Changing a minibinder against a DUF1851 domain-containing protein

The target is a DUF1851 domain-containing protein from Actinomycetes, possibly a single domain of it: MFEHFRAQYATLRDAASATGASWRDERFAGVEGYAEFMAEFAGASFGGGLYRVHEARSGPQGLALVVEAFPELATRVLPFGYDWLGRQLALDTGRVDAGQPQVILLEPGTGEALEIPLSFVTFHDQELIEYADAALAAEHFQAWSAGNSGVLPLQRGQCVGYRVPLFLGGQDTVENLEVVDLDVYWSICGQLRQSVRDLPPGSLVDEVTRDQ

The starting binder has 65 residues: MLRRSAVINGADEDLSLPQQALRFVLEFKRDAREKGFRLTSVDVKLRADEDGLYIPAELEAERAR

Predicted complex (target, then binder):
């Protein structure tokens, strides 16, 4: 299981990413391939931070960030990995196909939850192989990296975040990206996302998205 | 316990409000870590009044073990 992922991502594995302890939670029971994948890849970082796999410490921390930012999903999601943009990839227990929870992408900078109608196995062994750009914005990371090589590889506690979150009118451009602490970025984006719902209509016009 | 607070109101014309909030939290986290403290609480909110948008921010750090 995971033959294609192993073949393609083995050469991308960052040298410092020794296999960590698997995040064990009874909600992962019955998830096909989870225990096998984590036995090999828990705590791995690939491609200078393009994709990172959770382990026993970062998994619960990532769940706490997700619950704070997306409280409407708090009882449904179990993050198993995160990308260079700090986006959490999670199992969604509210969407099950053939007995397997499907994947959801939780994006702090847009405030969106994007459903990926694939199992844990199919996501890793097909989607990340054939459609890495769609799944991980790999070409965008490559473009950003060209001007930012001095800050790579990303540390596991870092991501590349939007200077102005997109839900506050920021543009999806390389110029609106910078290395940030993952926990700080998620907390700010999550709390600001929730605050926007309490604003008077029209409050966001121009003042949040100042030209820099 | 270390605490830091501010009201971010757009006085810095070079940075947007979200950028100022991000800088404020990152700087406190760094300063706290240098003193042996770990960031434990971030409370930021986006508010509006008659003068425009602002972000009240309240941060806490506790001694690391």
């Amino acid at each position: 299981m995971f033959e294609h992922f192993r073949a393609q991502y083995a050469t991308l594995r960052d040298a410092a990413s020794a296999t960590g302890a698997s995040w064990r939670d009874e909600r992962f029971a019955g998830v096909e391939g989870y225990a096998e994948f984590m036995a090999e890849f828990a705590g791995a970082s690939f491609g200078g931070g393009l994709y990172r796999v959770h382990e026993a410490r970062s998994g619960p921390q990532g769940l706490a960030l997700v619950v704070e930012a997306f409280p409407e999903l708090a009882t449904r999601v179990l993050p198993f990995g995160y990308d260079w943009l700090g986006r959490q990839l999670a199992l969604d227990t509210g969407r099950v196909d053939a007995g397997q929870p499907q994947v959801i992408l939780l994006e702090p900078g847009t405030g969106e939850a994007l459903e990926i109608p694939l199992s844990f196995v199919t996501f890793h062994d097909q989607e990340l192989i054939e459609y890495a750009d769609a799944a991980l914005a790999a070409e965008h990371f490559q473009a950003w990296s060209a001007g930012n090589s001095g800050v790579l590889p990303l540390q596991r506690g870092q991501c590349v975040g939007y200077r102005v979150p997109l839900f506050l009118g920021g543009q999806d451009t390389v110029e609106n990206l910078e290395v940030v602490d993952l926990d700080v970025y998620w907390s700010i984006c999550g709390q600001l996302r929730q605050s926007v719902r309490d604003l008077p209509p029209g409050s966001l016009v121009d003042e949040v998205t100042r030209d820099q | 316990m270390l605490r830091r607070s501010a009201v971010i109101n757009g006085a810095d014309e070079d940075l947007s409000l979200p950028q100022q909030a991000l800088r404020f939290v990152l700087e406190f986290k760094r300063d706290a870590r240098e003193k042996g403290f770990r960031l434990t609480s971030v409370d930021v909110k986006l508010r509006a009044d008659e003068d425009g948008l602002y972000i009240p921010a309240e941060l806490e750090a506790e001694r690391a073990r």

All structures and effects on binding described here are computed, not measured.

What happens when the binder changes K to E at position 29 and I to V at position 55? K29, in the first helix, forms salt bridges with target D181 and D183, while I55, in the third strand, grazes target L192.

Prediction: The effect is strongly negative, and the starting design remains the running best. The variant has no reliable modelled placement. A carboxylate facing aspartates would probably be repelled, though the two changes are not tested separately.

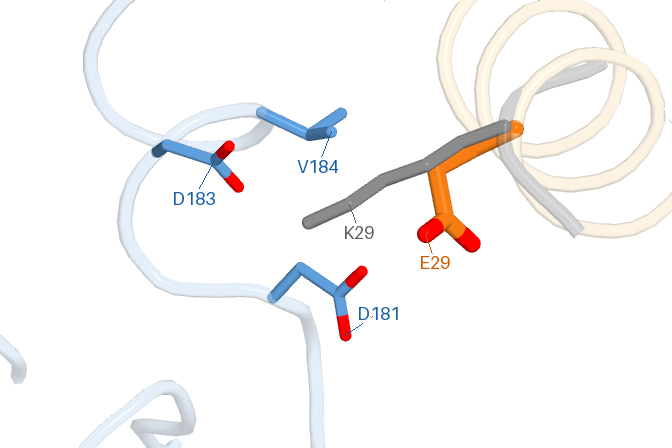
K to E at position 29, with the old side chain gray, the new one orange, and target D181, D183 and V184 blue. Only one of the repeated predictions is pictured each time, with dashes for its possible hydrogen bonds; some don't hold up in repeat predictions, and the text doesn't count them.

What about L to R at position 15 with L to Q at position 39? Loop residue L15 has no lasting target contact, and L39, in the second strand, only brushes target V184.

Prediction: This pair has a large negative effect, and no dependable complex emerges. The sparse contacts of these leucines do not explain the loss.

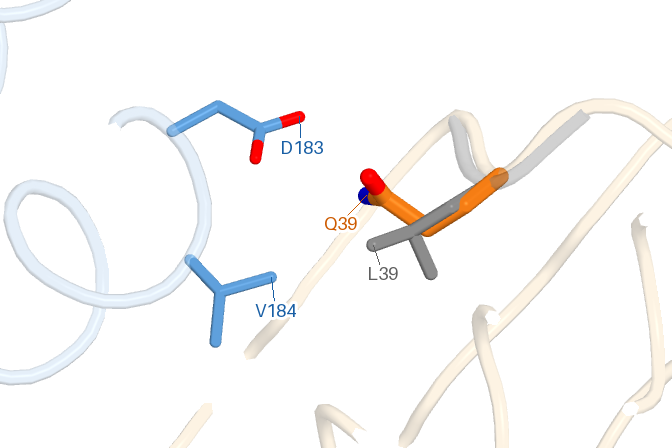
L to Q at position 39, beside target D183 and V184.

How does the binder respond to V to T at position 42 and L to F at position 46? Both lie in the second strand. V42 rests against target S187 and L46 against target L199, and they make backbone hydrogen bonds to target Q191 and S195, respectively.

Prediction: The effect is sharply negative, with the binding arrangement left uncertain. A polar threonine or a bulky ring may disturb the strand's fit.

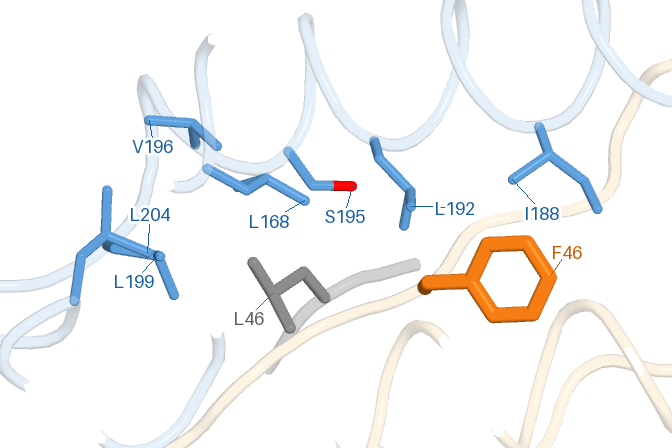
L to F at position 46, among target L192, S195, V196 and L199.

What follows from P to K at position 18 and D to Y at position 43? P18, in the first helix, sits against target P165 and L168. D43, in the second strand, lightly touches target Q191.

Prediction: A large negative effect follows, and the variant cannot be placed reliably. Lysine's charge may suit this nonpolar patch poorly, but the tyrosine could also contribute.

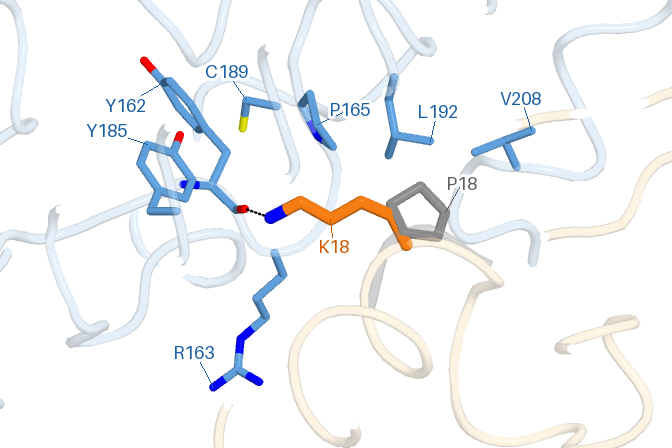
P to K at position 18, with target Y162, P165, Y185 and L192.

What do D to E at position 14 and R to N at position 23 do? Neither loop residue D14 nor helix residue R23 touches the target consistently.

Prediction: The effect is neutral, so the starting design stays. The new residues make no steady contact either, which probably explains the tolerance.

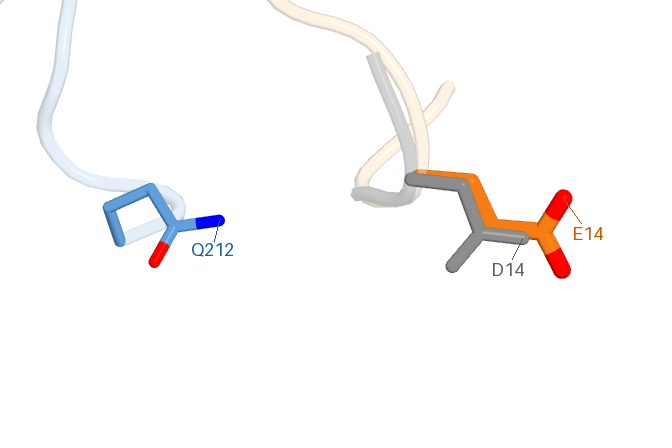
D to E at position 14, with target Q212.

How does a variant with L to S at position 26 and K to E at position 45 fare? L26, in the first helix, lies against target D181 and V184. K45, in the second strand, skims target L192 and S195.

Prediction: The effect is positive, and both changes enter the running best. S26 only grazes target V184, E45 settles against target S195, and binder L22 gains contact with target Y185. A small polar residue may be a better neighbour for target D181 than leucine, although neither change can be credited alone.

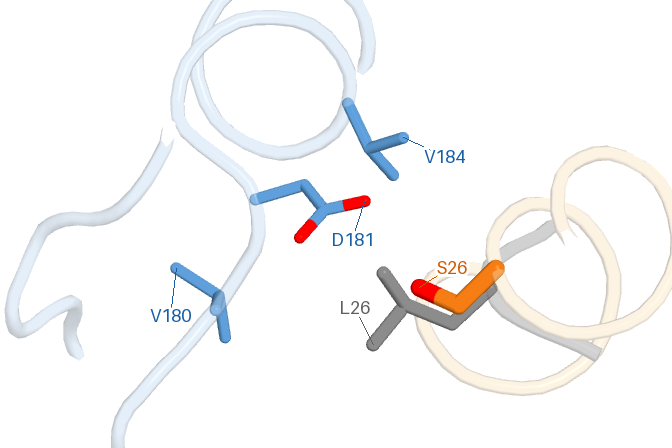
L to S at position 26, near target V180, D181 and V184.

What comes of K to I at position 29 and L to V at position 53? K29 pairs with target D181 and D183. L53, in the third strand, nestles among target L199, S203, L204, E207 and V208.

Prediction: The effect is strongly negative, with no trustworthy model of the complex. Isoleucine cannot form salt bridges, a plausible cause, though the shorter side chain at 53 is not ruled out.

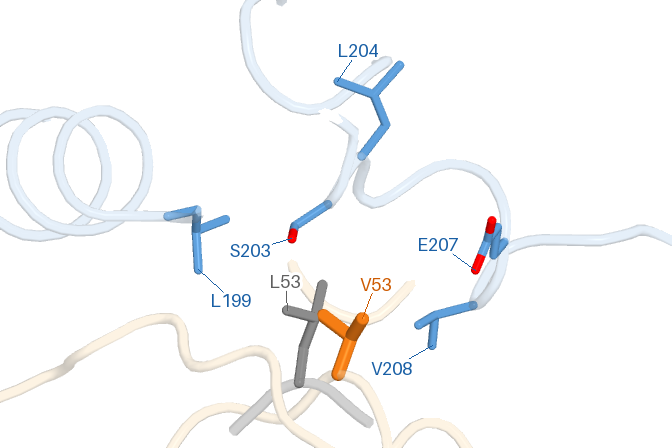
L to V at position 53, among target L199, L204, E207 and V208.

What happens with L to Y at position 22 and V to I at position 42? Helix residue L22 contacts target Y185 and I188. V42 touches target S187 and has a backbone hydrogen bond to target Q191.

Prediction: Together they have a positive effect, and both are carried forward. Y22 keeps the leucine's contacts, reaches target V180 and hydrogen bonds to the backbone of target Y162, while I42 behaves as valine did. Binder P18 loses target L168, and K29 no longer presses against target D181 but keeps its salt bridges. Tyrosine's combination of a ring and a polar tip may explain the gain, though it is not isolated.

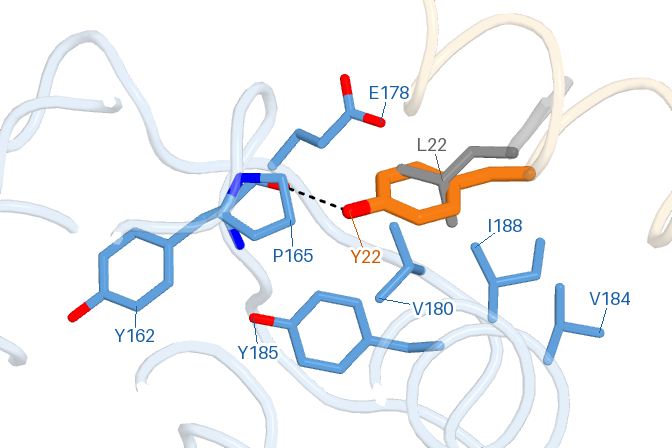
L to Y at position 22, with target Y162, V180, Y185 and I188.

And K to M at position 29 with G to Q at position 52? K29 bridges to target D181 and D183, while loop residue G52 has only a glancing contact with target E207.

Prediction: The effect is negative by a wide margin, and the binder's placement is unresolved. Methionine approaches lysine's length but lacks its charge, suggesting that shape is not enough. Losing a flexible glycine may also matter.

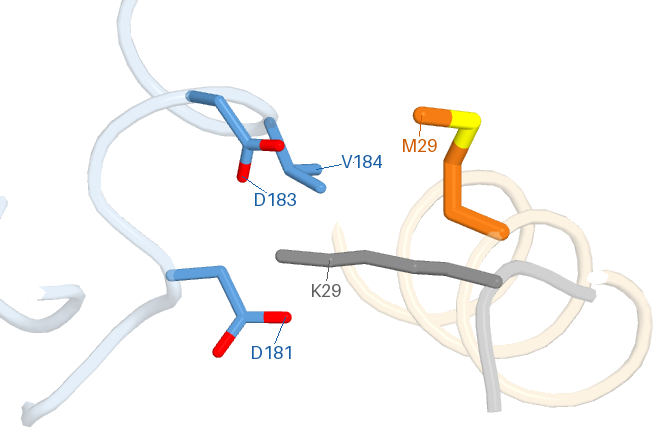
K to M at position 29, near target D181, D183 and V184.

What results from L to N at position 46 and R to L at position 47? In the second strand, L46 leans on target L199 and makes a backbone hydrogen bond to target S195. R47 just reaches target L199.

Prediction: A strongly negative effect results, without a credible bound structure. Asparagine is probably a poor partner for the target's leucine, though the change at 47 may share the blame.

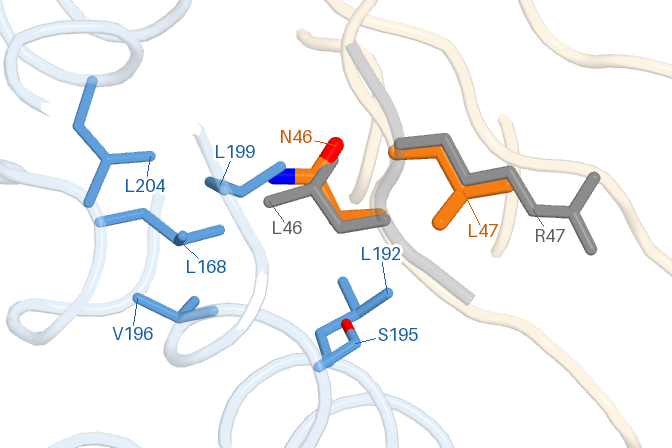
L to N at position 46 and R to L at position 47, with target S195, V196 and L199.

How about S to M at position 16 and A to E at position 48? Loop residue S16 hydrogen bonds to the backbone of target R163. A48, in the second strand, brushes target L199, P200 and S203.

Prediction: The effect is about neutral, and neither change is kept. M16 trades the hydrogen bond for contact with target V164, and E48 remains peripheral. Binder P18 picks up target V164, and Y22 picks up target R163. These gains may simply offset the loss.

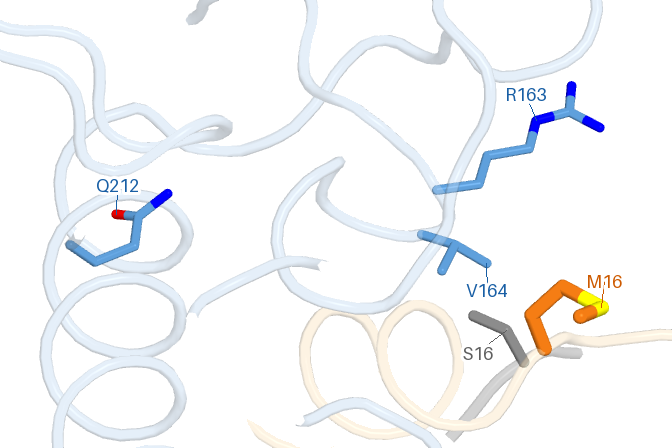
S to M at position 16, beside target R163 and V164.

What if the first helix takes Q to L at position 19 and K to Q at position 29? Q19 lies against target R163 and E178, hydrogen bonding to the latter. K29 pairs with target D181 and D183.

Prediction: The effect is strongly negative. The binder shifts, with L19 on target V184's distant neighbour in sequence, V164, and Q29 touching target V184 and hydrogen bonding to target D181. Binder P18, Y22 and V25 lose target P165, V180 and V184, respectively. The new contacts apparently cannot replace the helix's polar anchors.

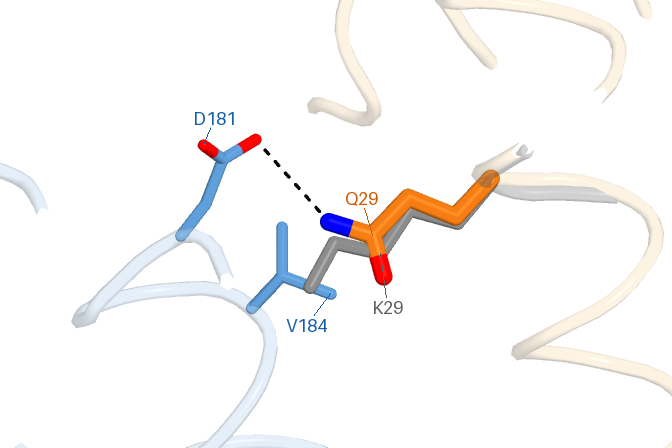
K to Q at position 29, with target D181 and V184.

Where do R to Y at position 23 and L to A at position 53 lead? R23 has no regular target partner, whereas L53 touches target L199, E207 and V208.

Prediction: Their effect is neutral, leaving the running best unchanged. Y23 hydrogen bonds to target E178, A53 makes a backbone hydrogen bond to target E207, and binder P18 adds target V164 and L168. Either L53 is dispensable or these gains compensate, which points toward K29 in the earlier variant that changed both 29 and 53.

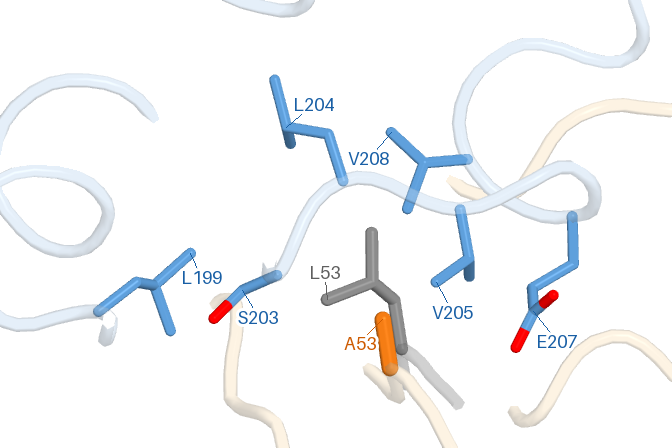
L to A at position 53, near target L199, E207 and V208.

What is the effect of V to D at position 25 and A to S at position 48? Helix residue V25 sits against target V184 and I188. A48 skims target L199, P200 and S203.

Prediction: It is strongly negative, and no convincing placement is found. Burying a charge against nonpolar side chains is the likelier cause, since position 48 accepts glutamate in another variant.

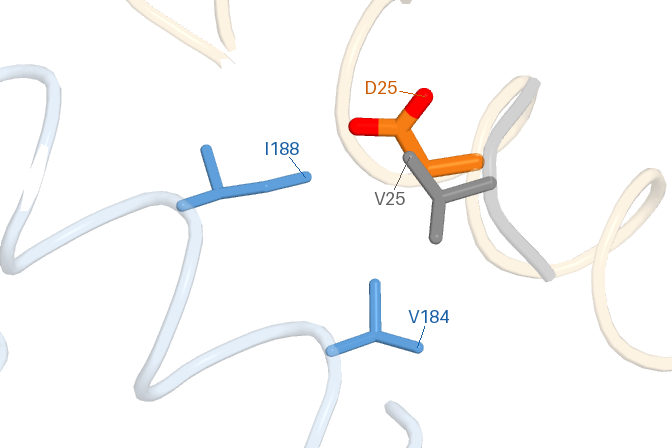
V to D at position 25, facing target V184 and I188.

How do P to E at position 18 and K to R at position 29 play out? P18 rests on target P165, and K29 forms its salt bridges with target D181 and D183.

Prediction: The effect is large and negative. The binder moves, putting E18 against target L192 and V196 and pairing R29 with target E178. Binder Q19, Y22 and V25 lose target R163, V180 and V184, respectively. Keeping a positive charge at 29 is not sufficient here, perhaps because of arginine's shape or the glutamate at 18.

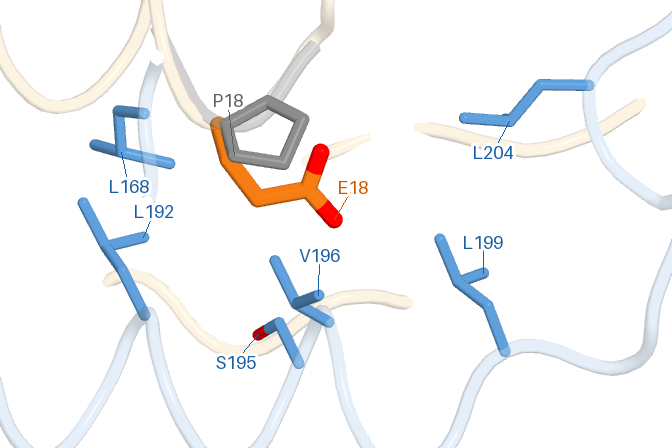
P to E at position 18, with target L168, L192 and V196.

What about R to K at position 23 and V to L at position 44? R23 has no stable contact. V44, in the second strand, lies against target Q191 and L192, with a backbone hydrogen bond to Q191.

Prediction: Here the effect is negative. K23 remains unengaged, while L44 keeps the hydrogen bond but moves its side-chain contact to target I188. The shorter, beta-branched valine probably fits this strand position better.

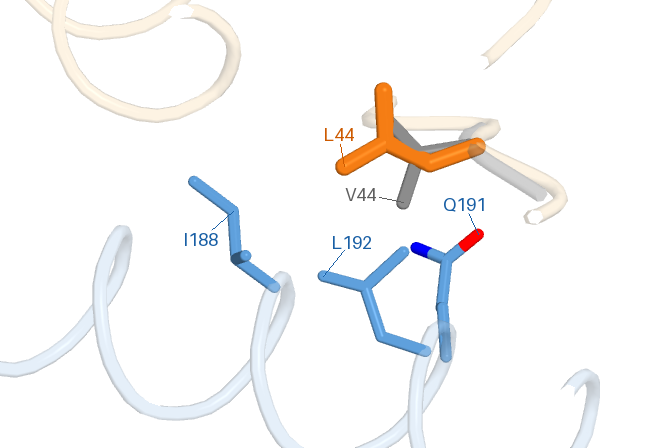
V to L at position 44, beside target I188, Q191 and L192.

What happens with Y to W at position 22 and E to L at position 45? Y22 hydrogen bonds to the backbone of target Y162 and contacts target V180, Y185 and I188. E45 sits near the like charge of target D198.

Prediction: The effect is strongly negative. In a shifted complex, W22 hydrogen bonds to the backbone of target R163 and spreads across a patch including target P165, L168, Y185 and L192. L45 meets target Q191 and Q194, while binder P18, Q19 and V25 lose target P165, R163 and V184, respectively. The larger ring may push the helix out of place, though L45 could contribute.

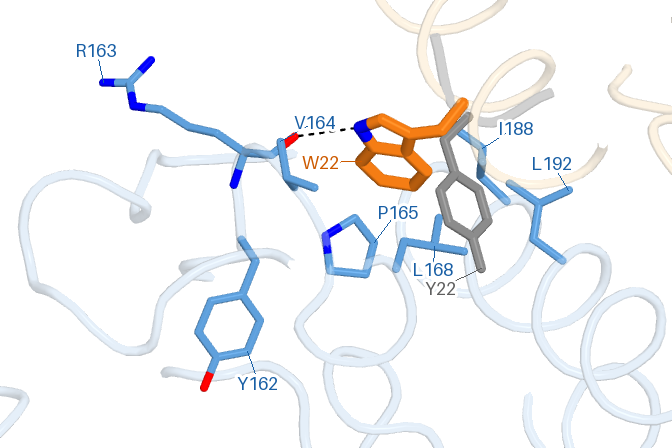
Y to W at position 22, with target Y162, R163, P165 and I188.

The best design overall carries L to Y at position 22, L to S at position 26, V to I at position 42 and K to E at position 45. Its interface is modelled with confidence, and the predicted effect relative to the start is strongly positive. Its sequence is: MLRRSAVINGADEDLSLPQQAYRFVSEFKRDAREKGFRLTSIDVELRADEDGLYIPAELEAERAR

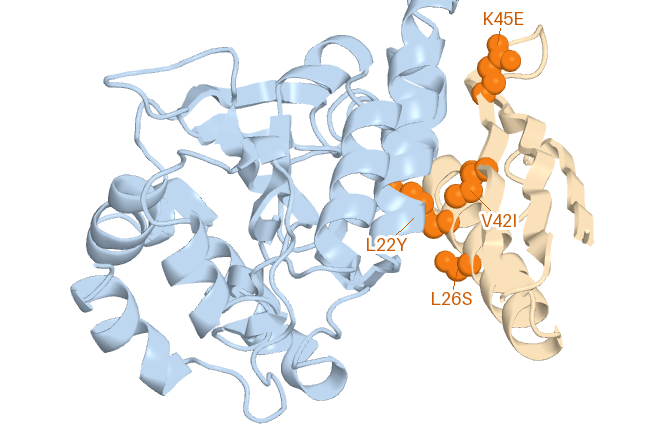
The whole final complex, with the target pale blue, the binder pale orange and side chains that differ from the start as orange spheres.

The predictions favor a binder that grips this target with its first helix and second strand. On the helix, they favor proline at 18 against target P165, glutamine at 19 bonded to target E178, tyrosine at 22 reaching the backbone of target Y162, and a compact nonpolar residue at 25 against target V184 and I188. Serine at 26 hydrogen bonds to target D181 in the final model, and lysine at 29 pairs with target D181 and D183. On the strand, they favor aliphatic I42, V44 and L46, with backbone hydrogen bonds to target Q191 and S195.

Because the changes come in pairs, individual preferences remain inferences. Binder positions 14, 16 and 23 appear tolerant. The predictions argue against replacing K29, placing charge at 18 or 25, enlarging Y22 or V44, and making position 46 polar or aromatic.